Q: The target is a type II toxin-antitoxin system RelE/ParE family toxin from Chloroflexota.

Target sequence: MDDWEIESSPEVDAFIVDNAGLSDELIDAIETLKLTEGLPDIGAMEVEPNLFYWLTAGHIVIYRRVAEKKRVRLISIKPDD

Starting minibinder: SLENLSEEELIEMLKNQAESMYKIVRQIIKDWAKANGLSLDDPEIKEFFAKLEKFHEEIVEYIEKNPKDITLAEIKQLFKDLPKKILGL

Here is the predicted structure of the unmutated complex.
Amino acid sequence: MDDWEIESSPEVDAFIVDNAGLSDELIDAIETLKLTEGLPDIGAMEVEPNLFYWLTAGHIVIYRRVAEKKRVRLISIKPDD
Amino acid sequence: SLENLSEEELIEMLKNQAESMYKIVRQIIKDWAKANGLSLDDPEIKEFFAKLEKFHEEIVEYIEKNPKDITLAEIKQLFKDLPKKILGL
């Protein structure tokens, strides 16, 4: 029985390392993508097929949704300007 | 559910959606400009930001006057179509 999982990326890993002190709020918000199956109710936009920009916790989280594998692949995290 | 919200709470939720969509489209324009080697100070890019800002203000005004006539999904769709119109995609 497969559950939805979040896959990081080298760019996201580097962002997290370079920005030690990311709020628990952001990390917790990203984890909710497992529960919403990569489809949050508010603040997300599918800009191209399976590519999402999501404004949450003061950041724009960019991710791909790979429904056939039940995976959310994090591409980038950017501060909200 | 949305049915249990006061009108003021509904307006706030809809405006928060519109603000989120505005910020996402703003970032899309920034990302597109950088991918094409354009400065964010380029007059064409500044015009795109101005059009986006005006569109956002119009949506906020509509929400404040007609909060029961628009949904979270409709707000998202209005902003989703905008990059194609602004950028000619």

A: All structures and binding effects discussed here are computed, not measured.

Q: The first mutant puts leucine in place of binder Ile24, which lies against target Met45, Tyr53 and Leu55 from helix 1, and valine in place of Leu72, which meets target Ile42 from helix 3. Gain or loss for binding?

A: A predicted loss, so the starting design remains the template, our best so far. Leu24 spreads onto target Ala44, Trp54 and Ile60, but Val72 loses contact, and binder Lys76 and Lys80 give up their original hydrogen bonds. Helix 3 may sit less well, through either mutation.

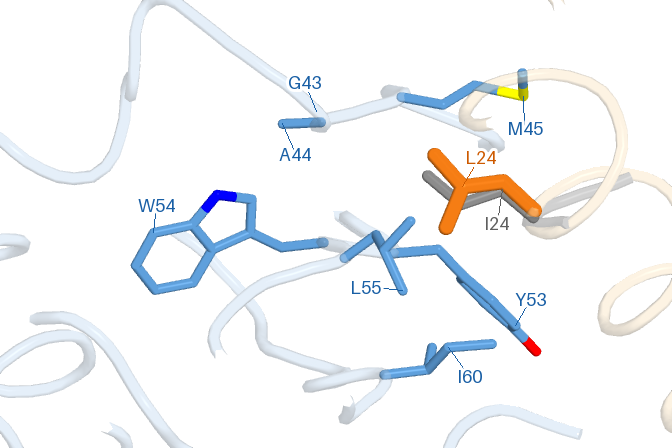
Leucine (orange) in place of binder Ile24 (gray), with target residues including Met45, Tyr53 and Leu55 in blue. Throughout, dashed lines are the polar contacts of just the one model drawn; some don't hold up in repeat predictions, and the text doesn't count them.

Q: At the same sites, rate asparagine in place of Ile24 with isoleucine in place of Leu72: positive, negative or null for predicted affinity?

A: Negative, most likely. Asn24 hydrogen-bonds to the target backbone at Gly43 and Tyr53 but leaves Met45 and Leu55, while binder Ile72 only grazes the target. Helix 3 again loses its hydrogen bonds, which may contribute.

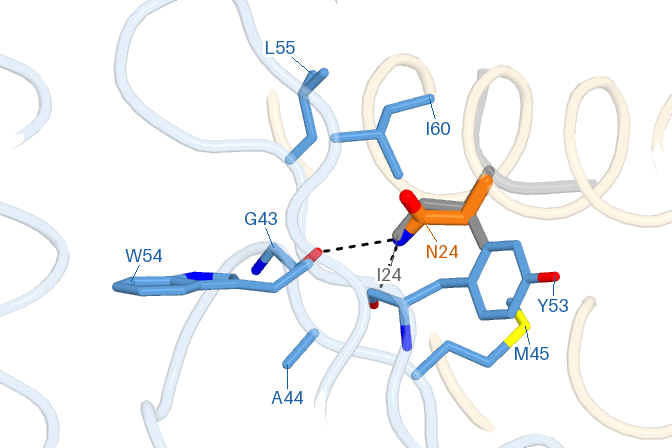
Asparagine in place of Ile24, with target Gly43, Met45 and Tyr53.

Q: Binder Gln17, in helix 1, hydrogen-bonds to the backbone of target Gly43. Is glycine in its place predicted to improve on the template?

A: No, roughly equal. Glycine makes no lasting contact, so that bond appears dispensable.

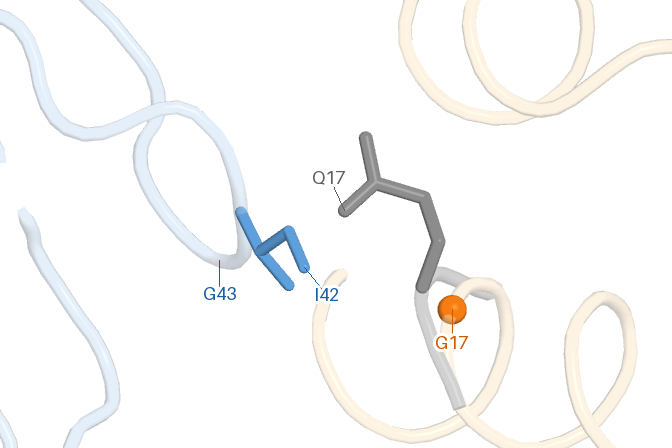
Glycine in place of Gln17, with target Ile42 and Gly43.

Q: Methionine in place of Pro83, a helix 3 residue with no stable target contact: keep or toss?

A: Keep; predicted binding improves, and this becomes the template. Met83 reaches target Val47, and binder Ile24 picks up target Trp54. The added nonpolar contact probably helps, and removing proline may also steady the helix.

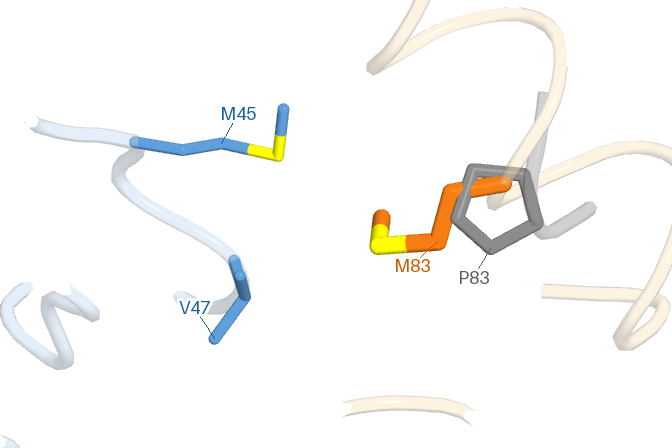
Methionine in place of Pro83, with target Met45 and Val47.

Q: In helix 1, Met21 touches target Gly43, and Ile28 touches target Val47 and Tyr53. Good or bad for binding: asparagine in place of Met21 with valine in place of Ile28?

A: Neither, as modelled, so the template stays. Asn21 meets target Met45, and Val28 keeps isoleucine's partners. The mutations could each be neutral or could cancel.

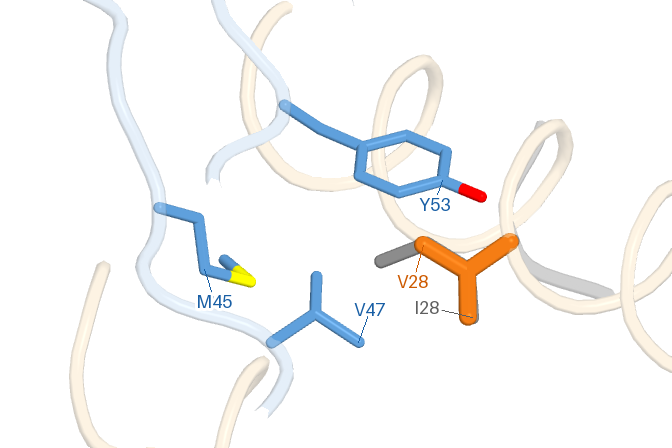
Valine in place of Ile28, with target Val47 and Tyr53.

Q: Binder Ile24 now touches target Met45, Tyr53, Trp54 and Leu55. Is threonine in its place a gain or a loss?

A: Seemingly a wash in the predictions. Of those target partners, threonine retains only Tyr53, but it hydrogen-bonds to the backbone of Gly43. Binder Gln17 also gains bonds to the target backbone, so polar contacts may offset the lost packing.

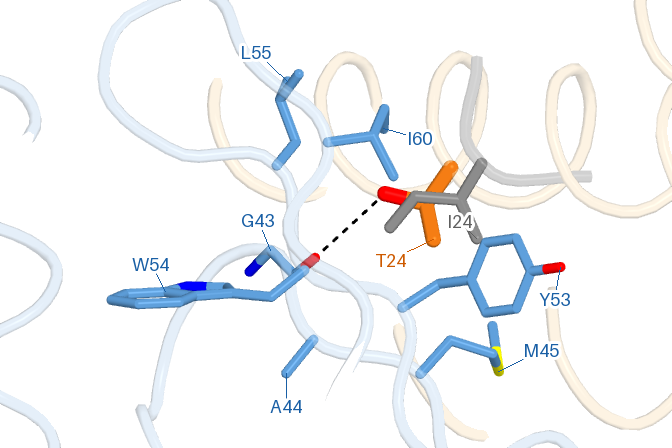
Threonine in place of Ile24, with target Gly43, Met45 and Tyr53.

Q: In helix 1, Lys23 touches target Leu55 and forms a salt bridge with Asp80, while binder Arg26 brushes target Asp81. Rate histidine in place of Lys23 with alanine in place of Arg26.

A: Most likely null for computed affinity. His23 keeps both partners, with a hydrogen bond to target Asp80 that may stand in for the salt bridge. Ala26 makes no lasting contact, suggesting the arginine adds little.

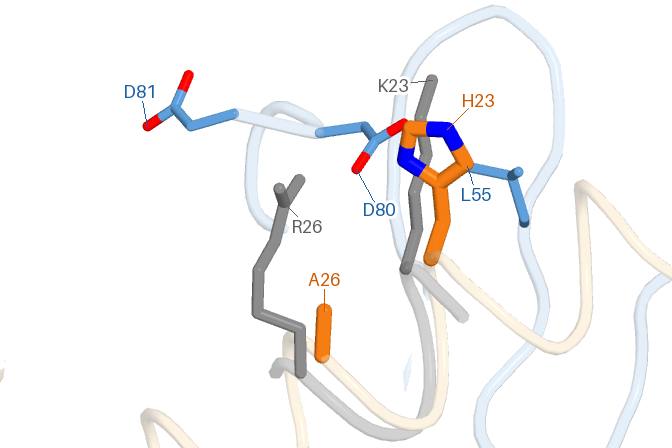
Histidine in place of Lys23 and alanine in place of Arg26, with target Leu55, Asp80 and Asp81.

Q: In this template, Gln17 only skims target Ile42 and Gly43. Is methionine in its place a predicted improvement?

A: No, about level. Methionine merely brushes target Ile42, so this position seems peripheral.

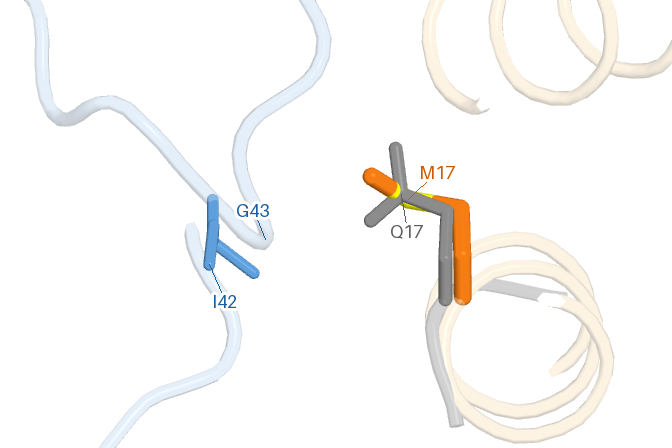
Methionine in place of Gln17, with target Ile42 and Gly43.

Q: Lysine in place of Ile24, on the target's patch around Tyr53, with isoleucine in place of Arg26, near target Asp81: keep or toss?

A: Toss; predicted binding worsens greatly. The binder cannot be placed reliably, so there are no contacts to interpret. Burying a charge among nonpolar side chains is a plausible cause, though the lysine is not tested alone.

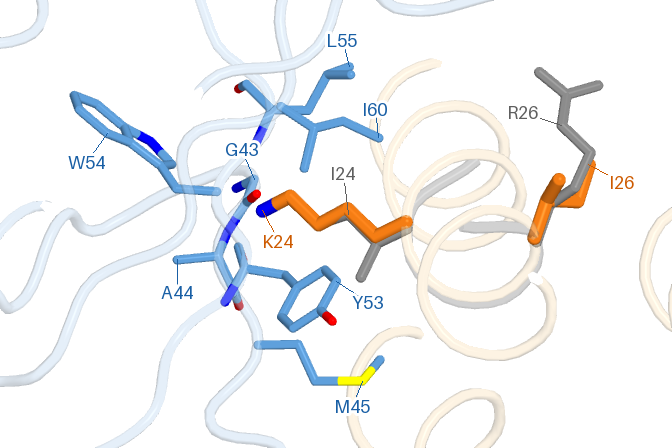
Lysine in place of Ile24 and isoleucine in place of Arg26, overlaid on the template's pose beside target Met45, Tyr53 and Leu55.

Q: Good or bad: valine in place of Ile28 by itself, against target Val47 and Tyr53?

A: Good for predicted binding, and this is the new template. Val28 keeps both partners, and binder Met83 gains target Met45. The smaller side chain may let the helices settle better. In hindsight, Asn21 may mask this benefit in the earlier pair.

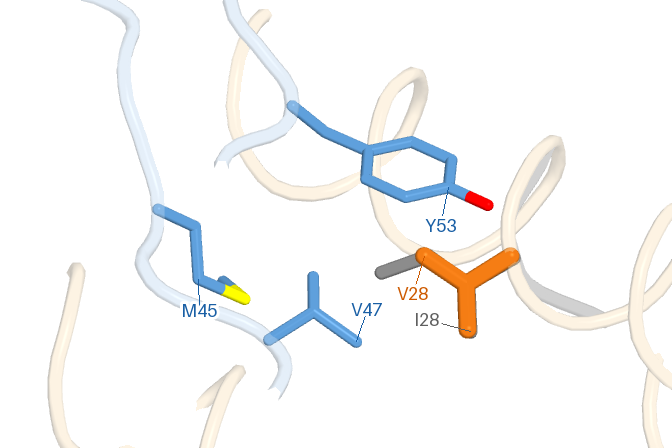
Valine in place of Ile28, with target Met45, Val47 and Tyr53.

Q: Ser20, in helix 1, grazes target Gly43 and Leu55; Lys76, in helix 3, hydrogen-bonds to the backbone of target Ala44. Is threonine in place of Ser20 with methionine in place of Lys76 a gain or a loss?

A: A predicted gain, and both enter the template. Thr20 rests more fully on target Gly43 and Leu55, while Met76 trades the hydrogen bond for contact with target Met45. Extra nonpolar packing is the likely reason, though neither mutation can be credited separately.

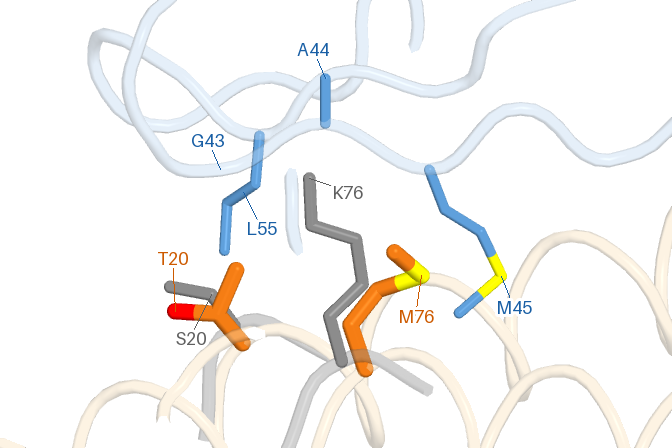
Threonine in place of Ser20 and methionine in place of Lys76, with target Gly43, Ala44, Met45 and Leu55.

Q: Rate tyrosine in place of Val28, which touches target Val47 and Tyr53.

A: Null for predicted affinity, so valine stays. Tyrosine keeps those contacts and hydrogen-bonds to target Glu48, perhaps just repaying the cost of its bulk.

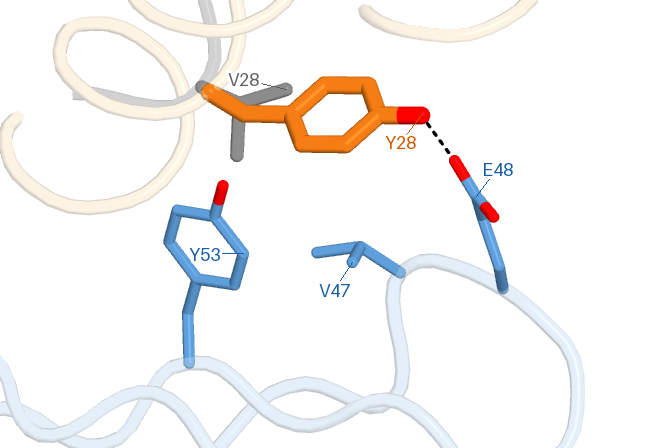
Tyrosine in place of Val28, with target Val47, Glu48 and Tyr53.

Q: Neither Leu2, in a binder loop, nor Ala73, in helix 3, has a lasting target contact. Is glutamate in place of each a predicted improvement?

A: No, roughly equal, presumably because both glutamates also stay off the interface.

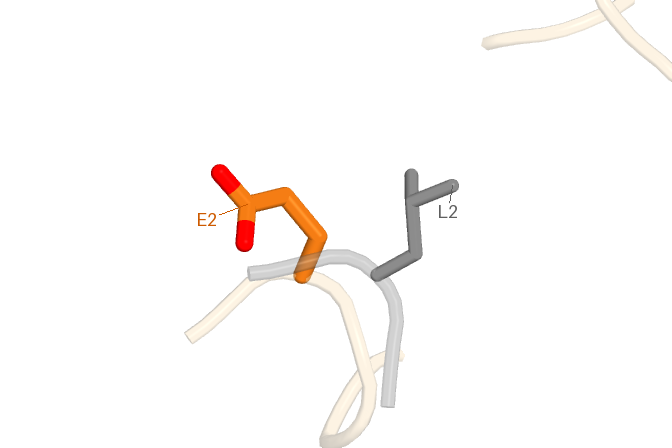
Glutamate in place of Leu2, with no target residue near enough to show.

Q: Lys80, in helix 3, touches target Met45 and hydrogen-bonds to the backbone of Glu46. Leucine in its place: keep or toss?

A: Either; predicted binding is about the same, and the template retains lysine. Leucine still covers target Met45, so the hydrogen bond seems replaceable.

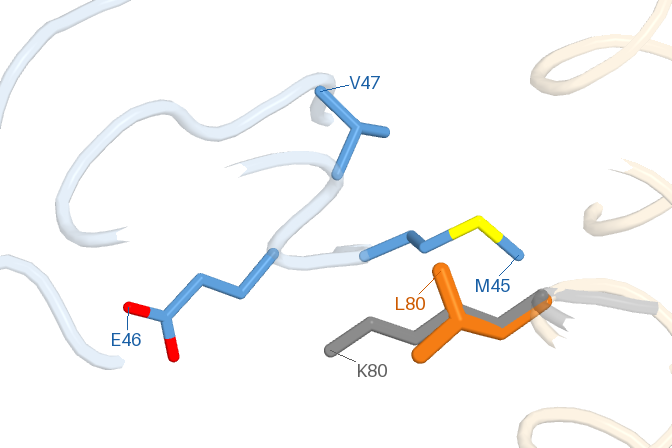
Leucine in place of Lys80, with target Met45, Glu46 and Val47.

Q: Binder Lys23 pairs with target Asp80. Further along helix 1, Asp31 pairs with target Lys78 and hydrogen-bonds to Tyr53. Good or bad: alanine in place of Lys23 with leucine in place of Asp31?

A: Very bad for predicted binding. Both salt bridges and the hydrogen bond vanish, though Leu31 still touches target Tyr53. Ala23 makes only faint contact, and binder Ile24 loses target Leu55. At least one of these polar sites probably anchors the helix.

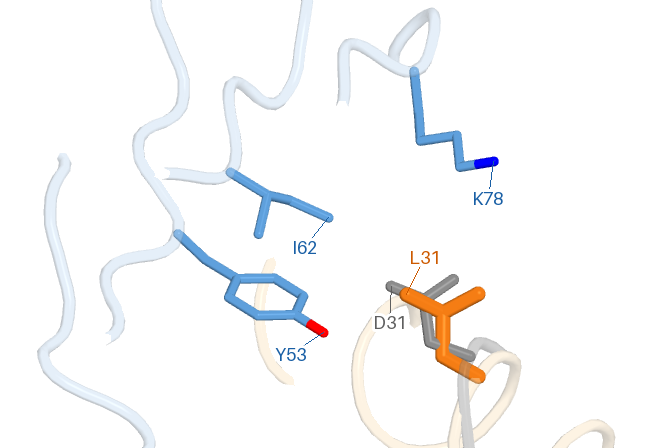
Leucine in place of Asp31, with target Tyr53, Ile62 and Lys78.

Q: Is tryptophan in place of Met76, which lies against target Met45, a gain or a loss?

A: A predicted loss. Trp76 hydrogen-bonds to the backbone of target Ala44 but gives up Met45. The rigid ring probably fits less well than flexible methionine.

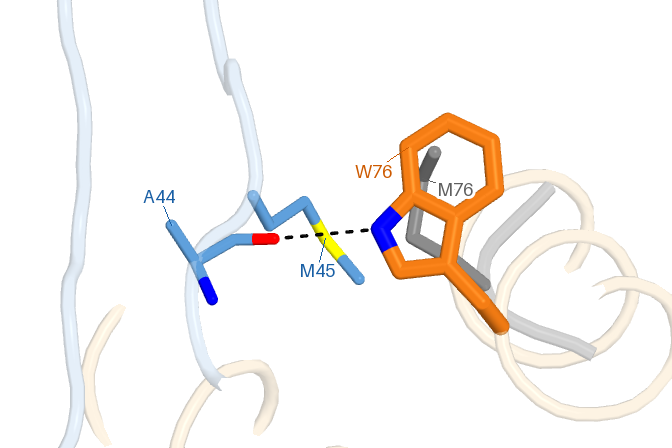
Tryptophan in place of Met76, with target Ala44 and Met45.

Q: Which design comes out best overall?

A: The template carrying Thr20, Val28, Met76 and Met83. It is predicted to bind far better than the start, with a confidently modelled interface.

Final sequence: SLENLSEEELIEMLKNQAETMYKIVRQVIKDWAKANGLSLDDPEIKEFFAKLEKFHEEIVEYIEKNPKDITLAEIMQLFKDLMKKILGL

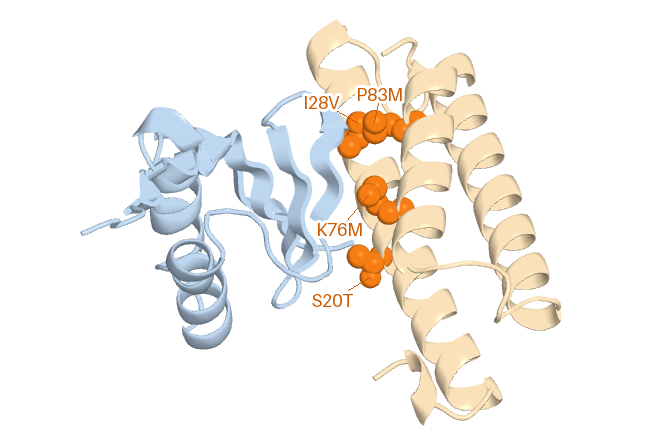
The final complex, with the target pale blue, the binder pale orange and the mutated side chains as orange spheres.

Q: What does this target want from a binder?

A: The predictions favor nonpolar cover over the target's strand residues Met45, Val47, Tyr53 and Leu55. Binder helix 1 supplies it through Ile24 and compact Val28, and helix 3 through flexible Met83, with Thr20 and Met76 favored as a pair. They also favor polar partners alongside: lysine or histidine at binder position 23 for target Asp80, and aspartate at 31 for target Lys78 and Tyr53.

They argue against stripping both polar partners and against tryptophan at 76. Lysine at 24 and replacements for binder Leu72 look risky, though each appears only in a double mutant. Binder positions 2, 17, 73 and 80 tolerate the changes tried, and an extra hydrogen bond does not by itself promise better predicted binding.